Engineer: What surface does this nanobody cover? The target is a helix-turn-helix protein from Micrococcales, possibly just one domain of it.

Target sequence: MARSRVSDADREFGQHLGEYLRDVRTSAKLSAQQVAEASSLSIDTVRSIETGRIKAPSFFTVAHIASALGLGLDQIRDAIEVRQAGRRS

Starting nanobody: QVQLQESGGGLVQAGGSLRLSCAASGRISSINTTAWFRQTPGKEREFVAAIIWRNGKALYADSVKGRLTISRGNAKNTVSLQMNVLKPDDTAVYYCAALDVSRNFTYWYWGQGTQVTVSS

Modelled complex:
Amino acid sequence: MARSRVSDADREFGQHLGEYLRDVRTSAKLSAQQVAEASSLSIDTVRSIETGRIKAPSFFTVAHIASALGLGLDQIRDAIEVRQAGRRS
Amino acid sequence: QVQLQESGGGLVQAGGSLRLSCAASGRISSINTTAWFRQTPGKEREFVAAIIWRNGKALYADSVKGRLTISRGNAKNTVSLQMNVLKPDDTAVYYCAALDVSRNFTYWYWGQGTQVTVSS
């Protein structure tokens, strides 16, 4: 298998993660290039996470982006949980 | 739930310097970034500079790079904007703003603004 399988729950989590990270980045006036440089990731990887194309990014990848955005990992988890619970409204 | 108070504005001659300060109070735990914007009459607010509280990373608009420095103040809830080599074009109302990264959406809180006037 060239690609791993991703559950529906993991796909949903990955989508909300990407949306949250993009929200924080754009609100804070950071370009995707600036985040890529600060996190030592390619700009394509940053964009792919933000759009949900990478549905289950590695812990290390998320930690690097979080550091670049000044976010704690608990802060990200909490925000995604709220967004998942509130999106149906 | 977040209040912002600017200080340090005033009248200064071209080539001079000013230091603006912004103090935040209230529920500041979810604030990710503090920034300065400026506005002249008849124009939209323009981003000037921002600092991310957790990592201290500073960001600047191209128009002010090299002349302005944003920094965290001695107190955790304060941010300063050191403004050097001021030009008449820097004349504006300067607003402090704070970015809340709360769970449902991101949101900017705004101060009342402080006038900076640079005479030629």

Analyst: It covers a patch of helices and connecting loops, numbered here sequentially along each chain, as is the nanobody. Its CDR3 lies along the target's Asp23 to Ala28, its framework meets Lys29, and CDR1 and CDR2 reach the stretch from Ser67 to Leu71. The structures are models, and every verdict on binding is a prediction drawn from them, not a measurement.

Engineer: What does T106F do in CDR3?

Analyst: It gives a predicted loss. The binder's Thr106 packs against the target's Asp23, Val24 and Ser27 and hydrogen-bonds to Ser27. Phenylalanine adds Tyr20 but cannot make that bond. The pose shifts, and despite new contacts elsewhere, the binder's Phe47 leaves Lys29 and Val101 leaves Val24, which may outweigh the ring's extra reach.

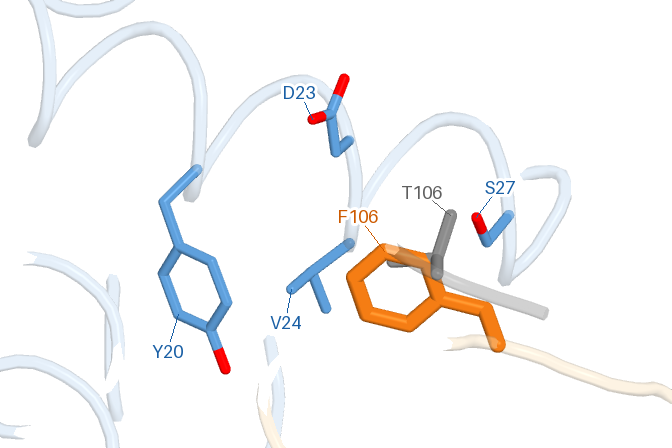
T106F beside the target's Tyr20, Asp23, Val24 and Ser27, with the old side chain gray, the new one orange and target residues blue. Dashes in these pictures mark polar contacts in a single prediction; only those that persist from model to model count as bonds in the text.

Engineer: And S102P, in the same loop?

Analyst: The calculation strongly disfavors it. The binder's Ser102 has no steady target contact, yet with proline no reliable complex emerges. Proline restricts the backbone, so it may distort the loop.

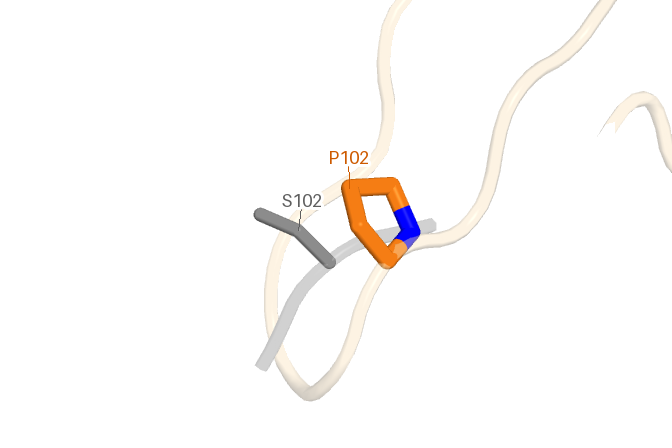
S102P, with no target residue near enough to draw.

Engineer: What about F105M, also in CDR3?

Analyst: Predicted binding is essentially unchanged. The binder's Phe105 only grazes the target's Arg83, and methionine brushes Asp23 and Arg83. Neither seems to contribute much, so the starting design remains the incumbent.

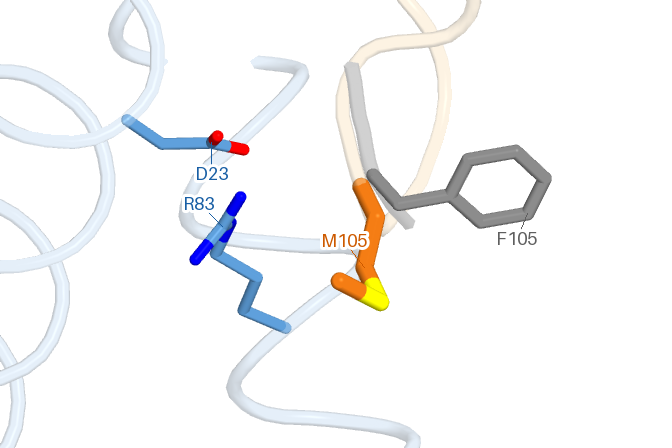
F105M near the target's Asp23 and Arg83.

Engineer: How does T33V in CDR1 fare with I52V in CDR2?

Analyst: The pair brings a large predicted loss. The binder's Thr33 lightly touches the target's Ala28, and Ile52 rests on Leu69; the variant has no dependable pose. One substitution removes a hydroxyl and the other trims a hydrophobic side chain, but their effects cannot be separated.

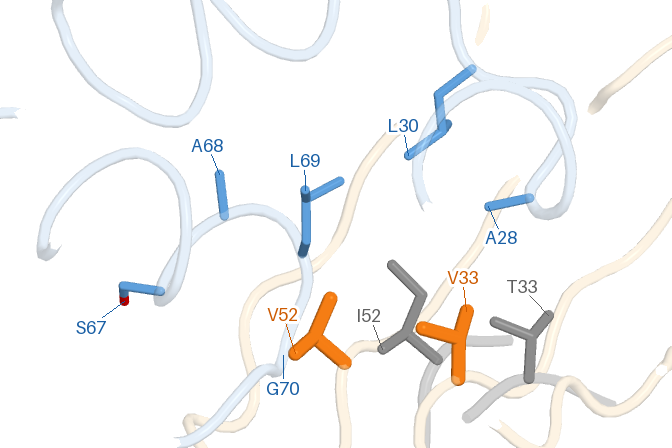
T33V and I52V with the target's Ala28, Leu30 and Ser67 to Gly70.

Engineer: Suppose CDR3 takes V101I, R103G and T106F together.

Analyst: That design is predicted to bind more tightly and becomes the incumbent. The binder's Ile101 keeps valine's contact with the target's Val24. Arg103 skims Val82 and Arg83, whereas Gly103 skims Tyr20 and Ala79. Phe106 covers Tyr20, Asp23 and Val24, giving up Ser27. Meanwhile the binder's Asn104 gains packing on Arg83 and hydrogen bonds to it and to Ala79's backbone.

Removing a positive charge near Arg83 may help the loop settle. Since T106F alone is disfavored, context matters, but no single substitution can take the credit.

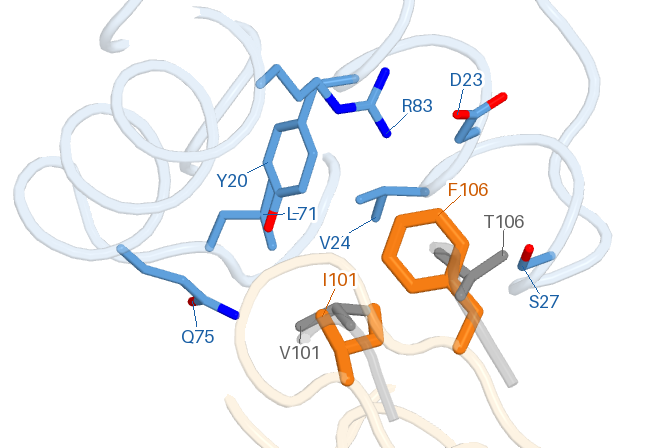
V101I and T106F among target residues including Tyr20, Asp23, Val24 and Ser27.

Engineer: What happens with L99P, near the start of CDR3?

Analyst: Predicted binding falls sharply. The binder's Leu99 sits against the target's Ser27 and Ala28, and the proline variant cannot be placed with confidence. Lost reach or a constrained backbone could be responsible.

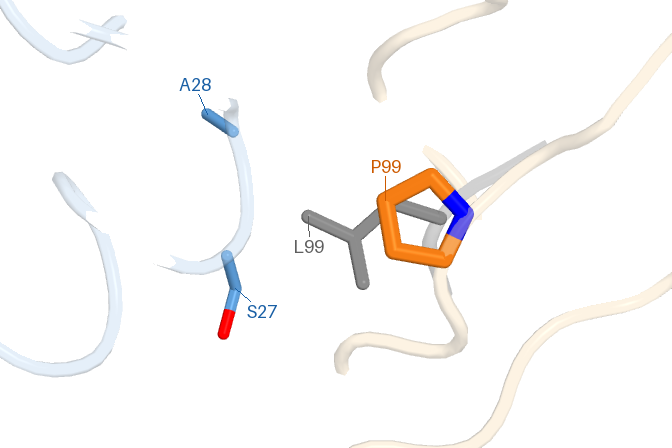
L99P laid onto the earlier pose, by the target's Ser27 and Ala28.

Engineer: And I52V in CDR2, with G103R and F106P in CDR3?

Analyst: This design is predicted to bind far more weakly. The binder's Val52 keeps the target's Leu69 and adds Gly70, but Arg103 finds no steady partner, and Pro106 trades Tyr20 for Ser27. The binder's Asn104 loses its hydrogen bonds to Ala79 and Arg83, and Leu99 leaves Ala28. New contacts, including backbone hydrogen bonds from the binder to Gln34 and Tyr20, apparently cannot offset the disturbed CDR3.

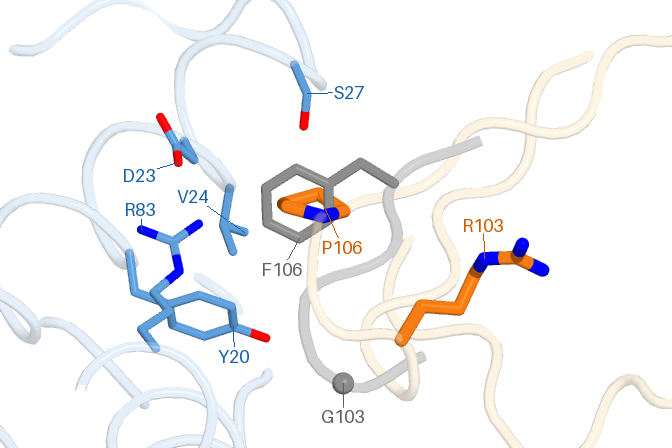
G103R and F106P with the target's Tyr20, Asp23, Val24, Ser27 and Arg83.

Engineer: What does R54I do in CDR2?

Analyst: It causes a large predicted loss. The binder's Arg54 lies on the target's Gly70 and Leu71, while isoleucine leaves the pose unresolved. A shorter, branched side chain may be unable to follow that loop as flexible arginine does.

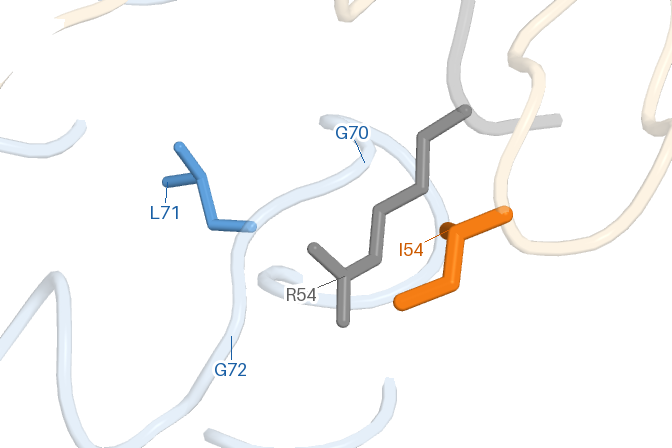
R54I next to the target's Gly70, Leu71 and Gly72.

Engineer: How about L99S in CDR3?

Analyst: It is heavily disfavored by the calculation. The binder's Leu99 contacts the target's Ser27 and Ala28, but serine yields no trustworthy pose. Like proline, it may be too short to fill that space.

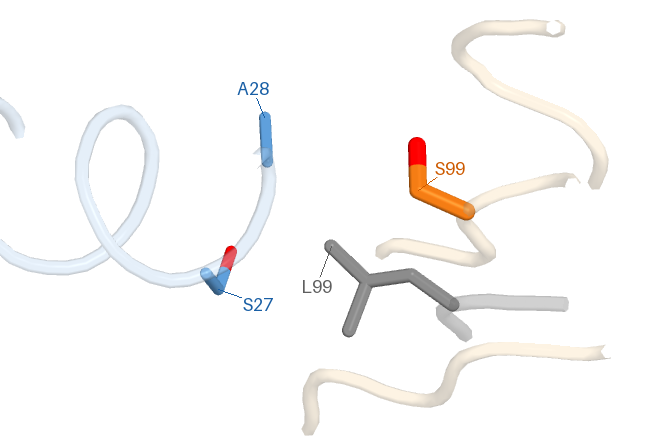
L99S beside the target's Ser27 and Ala28.

Engineer: And N104R, further along that loop?

Analyst: The result is a predicted loss. The binder's Asn104 packs on the target's Ala79 and Arg83, hydrogen-bonding to the former's backbone and to the latter. Arginine merely grazes Val82 and Arg83. A compact, neutral amide probably suits this spot better than a long side chain sharing Arg83's charge.

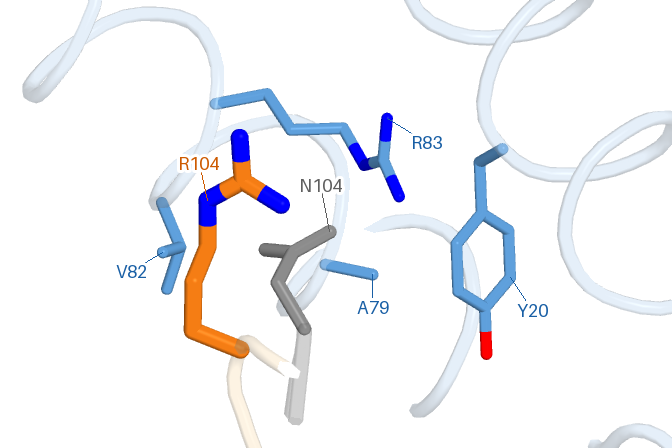
N104R with the target's Tyr20, Ala79, Val82 and Arg83.

Engineer: What comes of N55L with L59V in CDR2?

Analyst: Together they are predicted to weaken binding. The binder's Asn55 hydrogen-bonds to the backbone of the target's Ser67, where leucine can only pack. Val59 keeps leucine's contact with Leu30 and adds Gln34. The missing hydrogen bond is a plausible cause, though neither substitution is isolated.

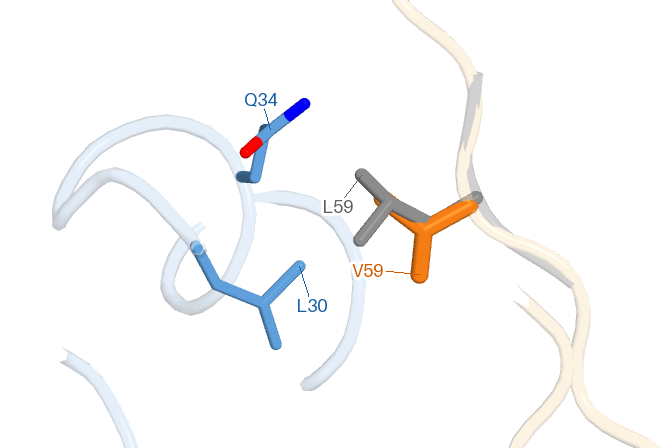
L59V by the target's Leu30 and Gln34, with the old binder laid onto the new pose.

Engineer: What about W108Y, at the end of CDR3?

Analyst: The calculation favors it, making it the incumbent. In the previous incumbent, the binder's Trp108 packs on the target's Lys29. Tyrosine retains that, adds Ala28 and hydrogen-bonds to Ala28's backbone, while the binder's Leu59 gains Ala38. The smaller ring with its hydroxyl seems to fit this helix end better.

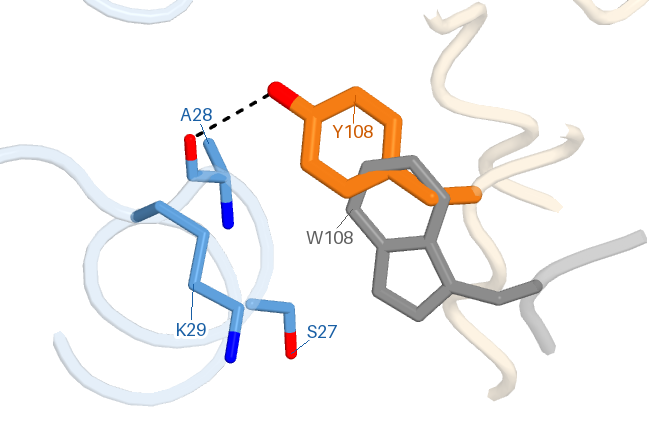
W108Y against the target's Ser27, Ala28 and Lys29.

Engineer: How do L99Q, G103R and N104Q fare in CDR3?

Analyst: They produce a large predicted loss. In the incumbent, the binder's Leu99 touches the target's Ala28, Gly103 brushes Tyr20 and Ala79, and Asn104 bonds to Ala79 and Arg83. The variant has no credible pose. Restored charge at 103 or a longer amide at 104 might upset the loop, but blame cannot be assigned.

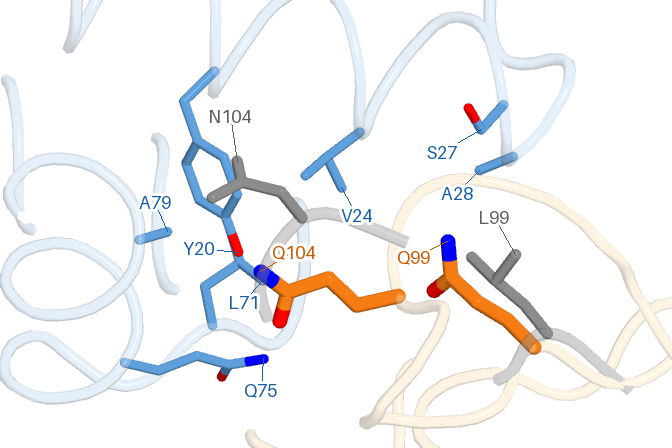
L99Q and N104Q laid onto the earlier pose, with target residues including Ser27, Ala28 and Ala79.

Engineer: And R54Y in CDR2, with N104M and F106L in CDR3?

Analyst: Much weaker binding is predicted. The binder's Arg54 now only skims the target's Gly70 to Gly72, but Asn104 holds Ala79 and Arg83, and Phe106 spans Tyr20, Asp23, Val24 and Ser27. No convincing pose remains. Methionine lacks the amide and leucine the broad ring, and either could matter, as could Tyr54.

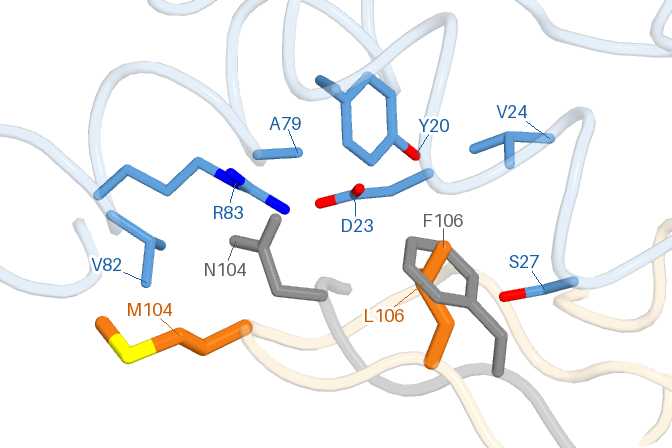
N104M and F106L with target residues including Tyr20, Val24, Ala79 and Arg83.

Engineer: What about R54F and N55F in CDR2, plus I101A in CDR3?

Analyst: The calculation strongly disfavors the combination. The binder's Arg54 grazes the target's Gly70 to Gly72, Asn55 hydrogen-bonds to Ser67, and Ile101 lightly touches Tyr20, Val24, Leu71 and Gln75. The variant's placement is uncertain. Adjacent rings may crowd CDR2 and sacrifice its bonding to Ser67, while alanine may leave a gap.

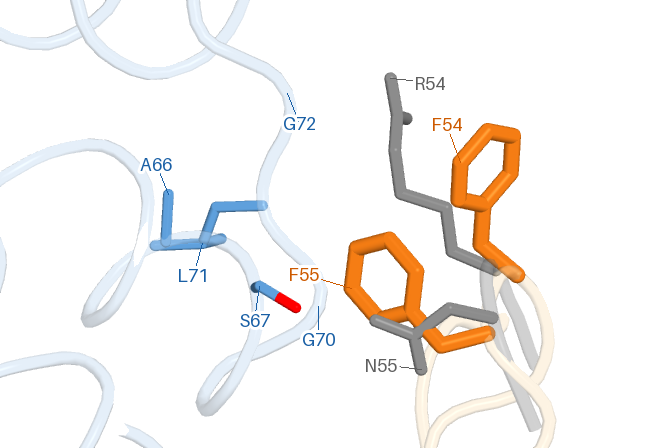
R54F and N55F laid onto the earlier pose, near the target's Ala66, Ser67 and Gly70 to Gly72.

Engineer: What does L59I in CDR2 do with L99Q in CDR3?

Analyst: The pair gives a predicted gain and becomes the incumbent. The binder's Ile59 keeps leucine's contacts with the target's Leu30, Gln34 and Ala38. Where Leu99 touches just Ala28, glutamine also packs on Ser27 and hydrogen-bonds to it and to Val24's backbone. The binder's Ile101 gains packing on Val24 and Trp110 on Lys29, though Asn32 loses its backbone bond to Gly70 and Tyr108 its bond to Ala28.

Glutamine plausibly supplies both reach and polarity, although the substitutions are not separated. Its earlier poor showing may reflect the accompanying changes.

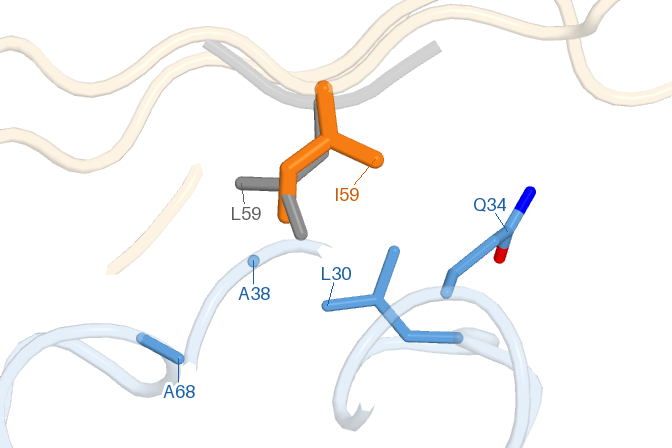
L59I among the target's Leu30, Gln34, Ala38 and Ala68.

Engineer: Which design is best overall?

Analyst: This one, carrying L59I, L99Q, V101I, R103G, T106F and W108Y. It is predicted to bind far more tightly than the start, with a confidently modeled interface.

Final nanobody: QVQLQESGGGLVQAGGSLRLSCAASGRISSINTTAWFRQTPGKEREFVAAIIWRNGKAIYADSVKGRLTISRGNAKNTVSLQMNVLKPDDTAVYYCAAQDISGNFFYYYWGQGTQVTVSS

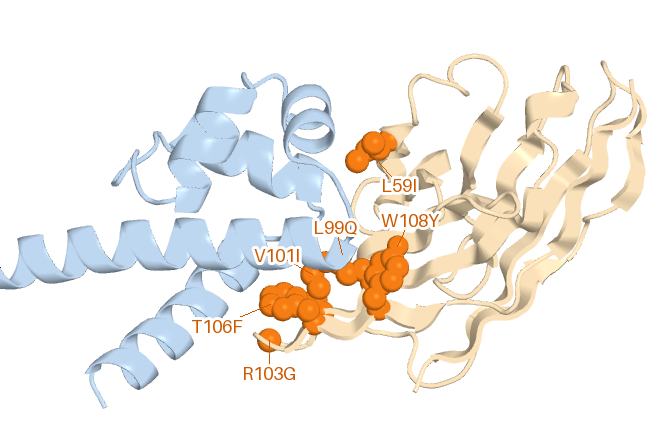
The final complex, with the target pale blue, the binder pale orange and side chains that differ from the start as orange spheres.

Engineer: So what does this target want from a binder?

Analyst: The predictions favor a CDR3 that mixes packing with neutral hydrogen-bonding groups. Along the target's Tyr20 to Lys29, that means glutamine at binder position 99, isoleucine at 101, tyrosine at 108 and phenylalanine at 106, the last favored only alongside Ile101 and Gly103. Asn104 supplies a short amide for the target's Ala79 and Arg83.

In CDR2, they favor keeping Ile52 on the target's Leu69, long Arg54 over Gly70 and Leu71, and polar Asn55 at Ser67, with an aliphatic residue at 59 against Leu30. The evidence for 52, 55 and 59 comes only from combined substitutions.

They disfavor proline at binder positions 99 and 102, serine at 99, isoleucine at 54 and arginine at 104, and caution against restoring arginine at 103, near the target's positively charged Arg83.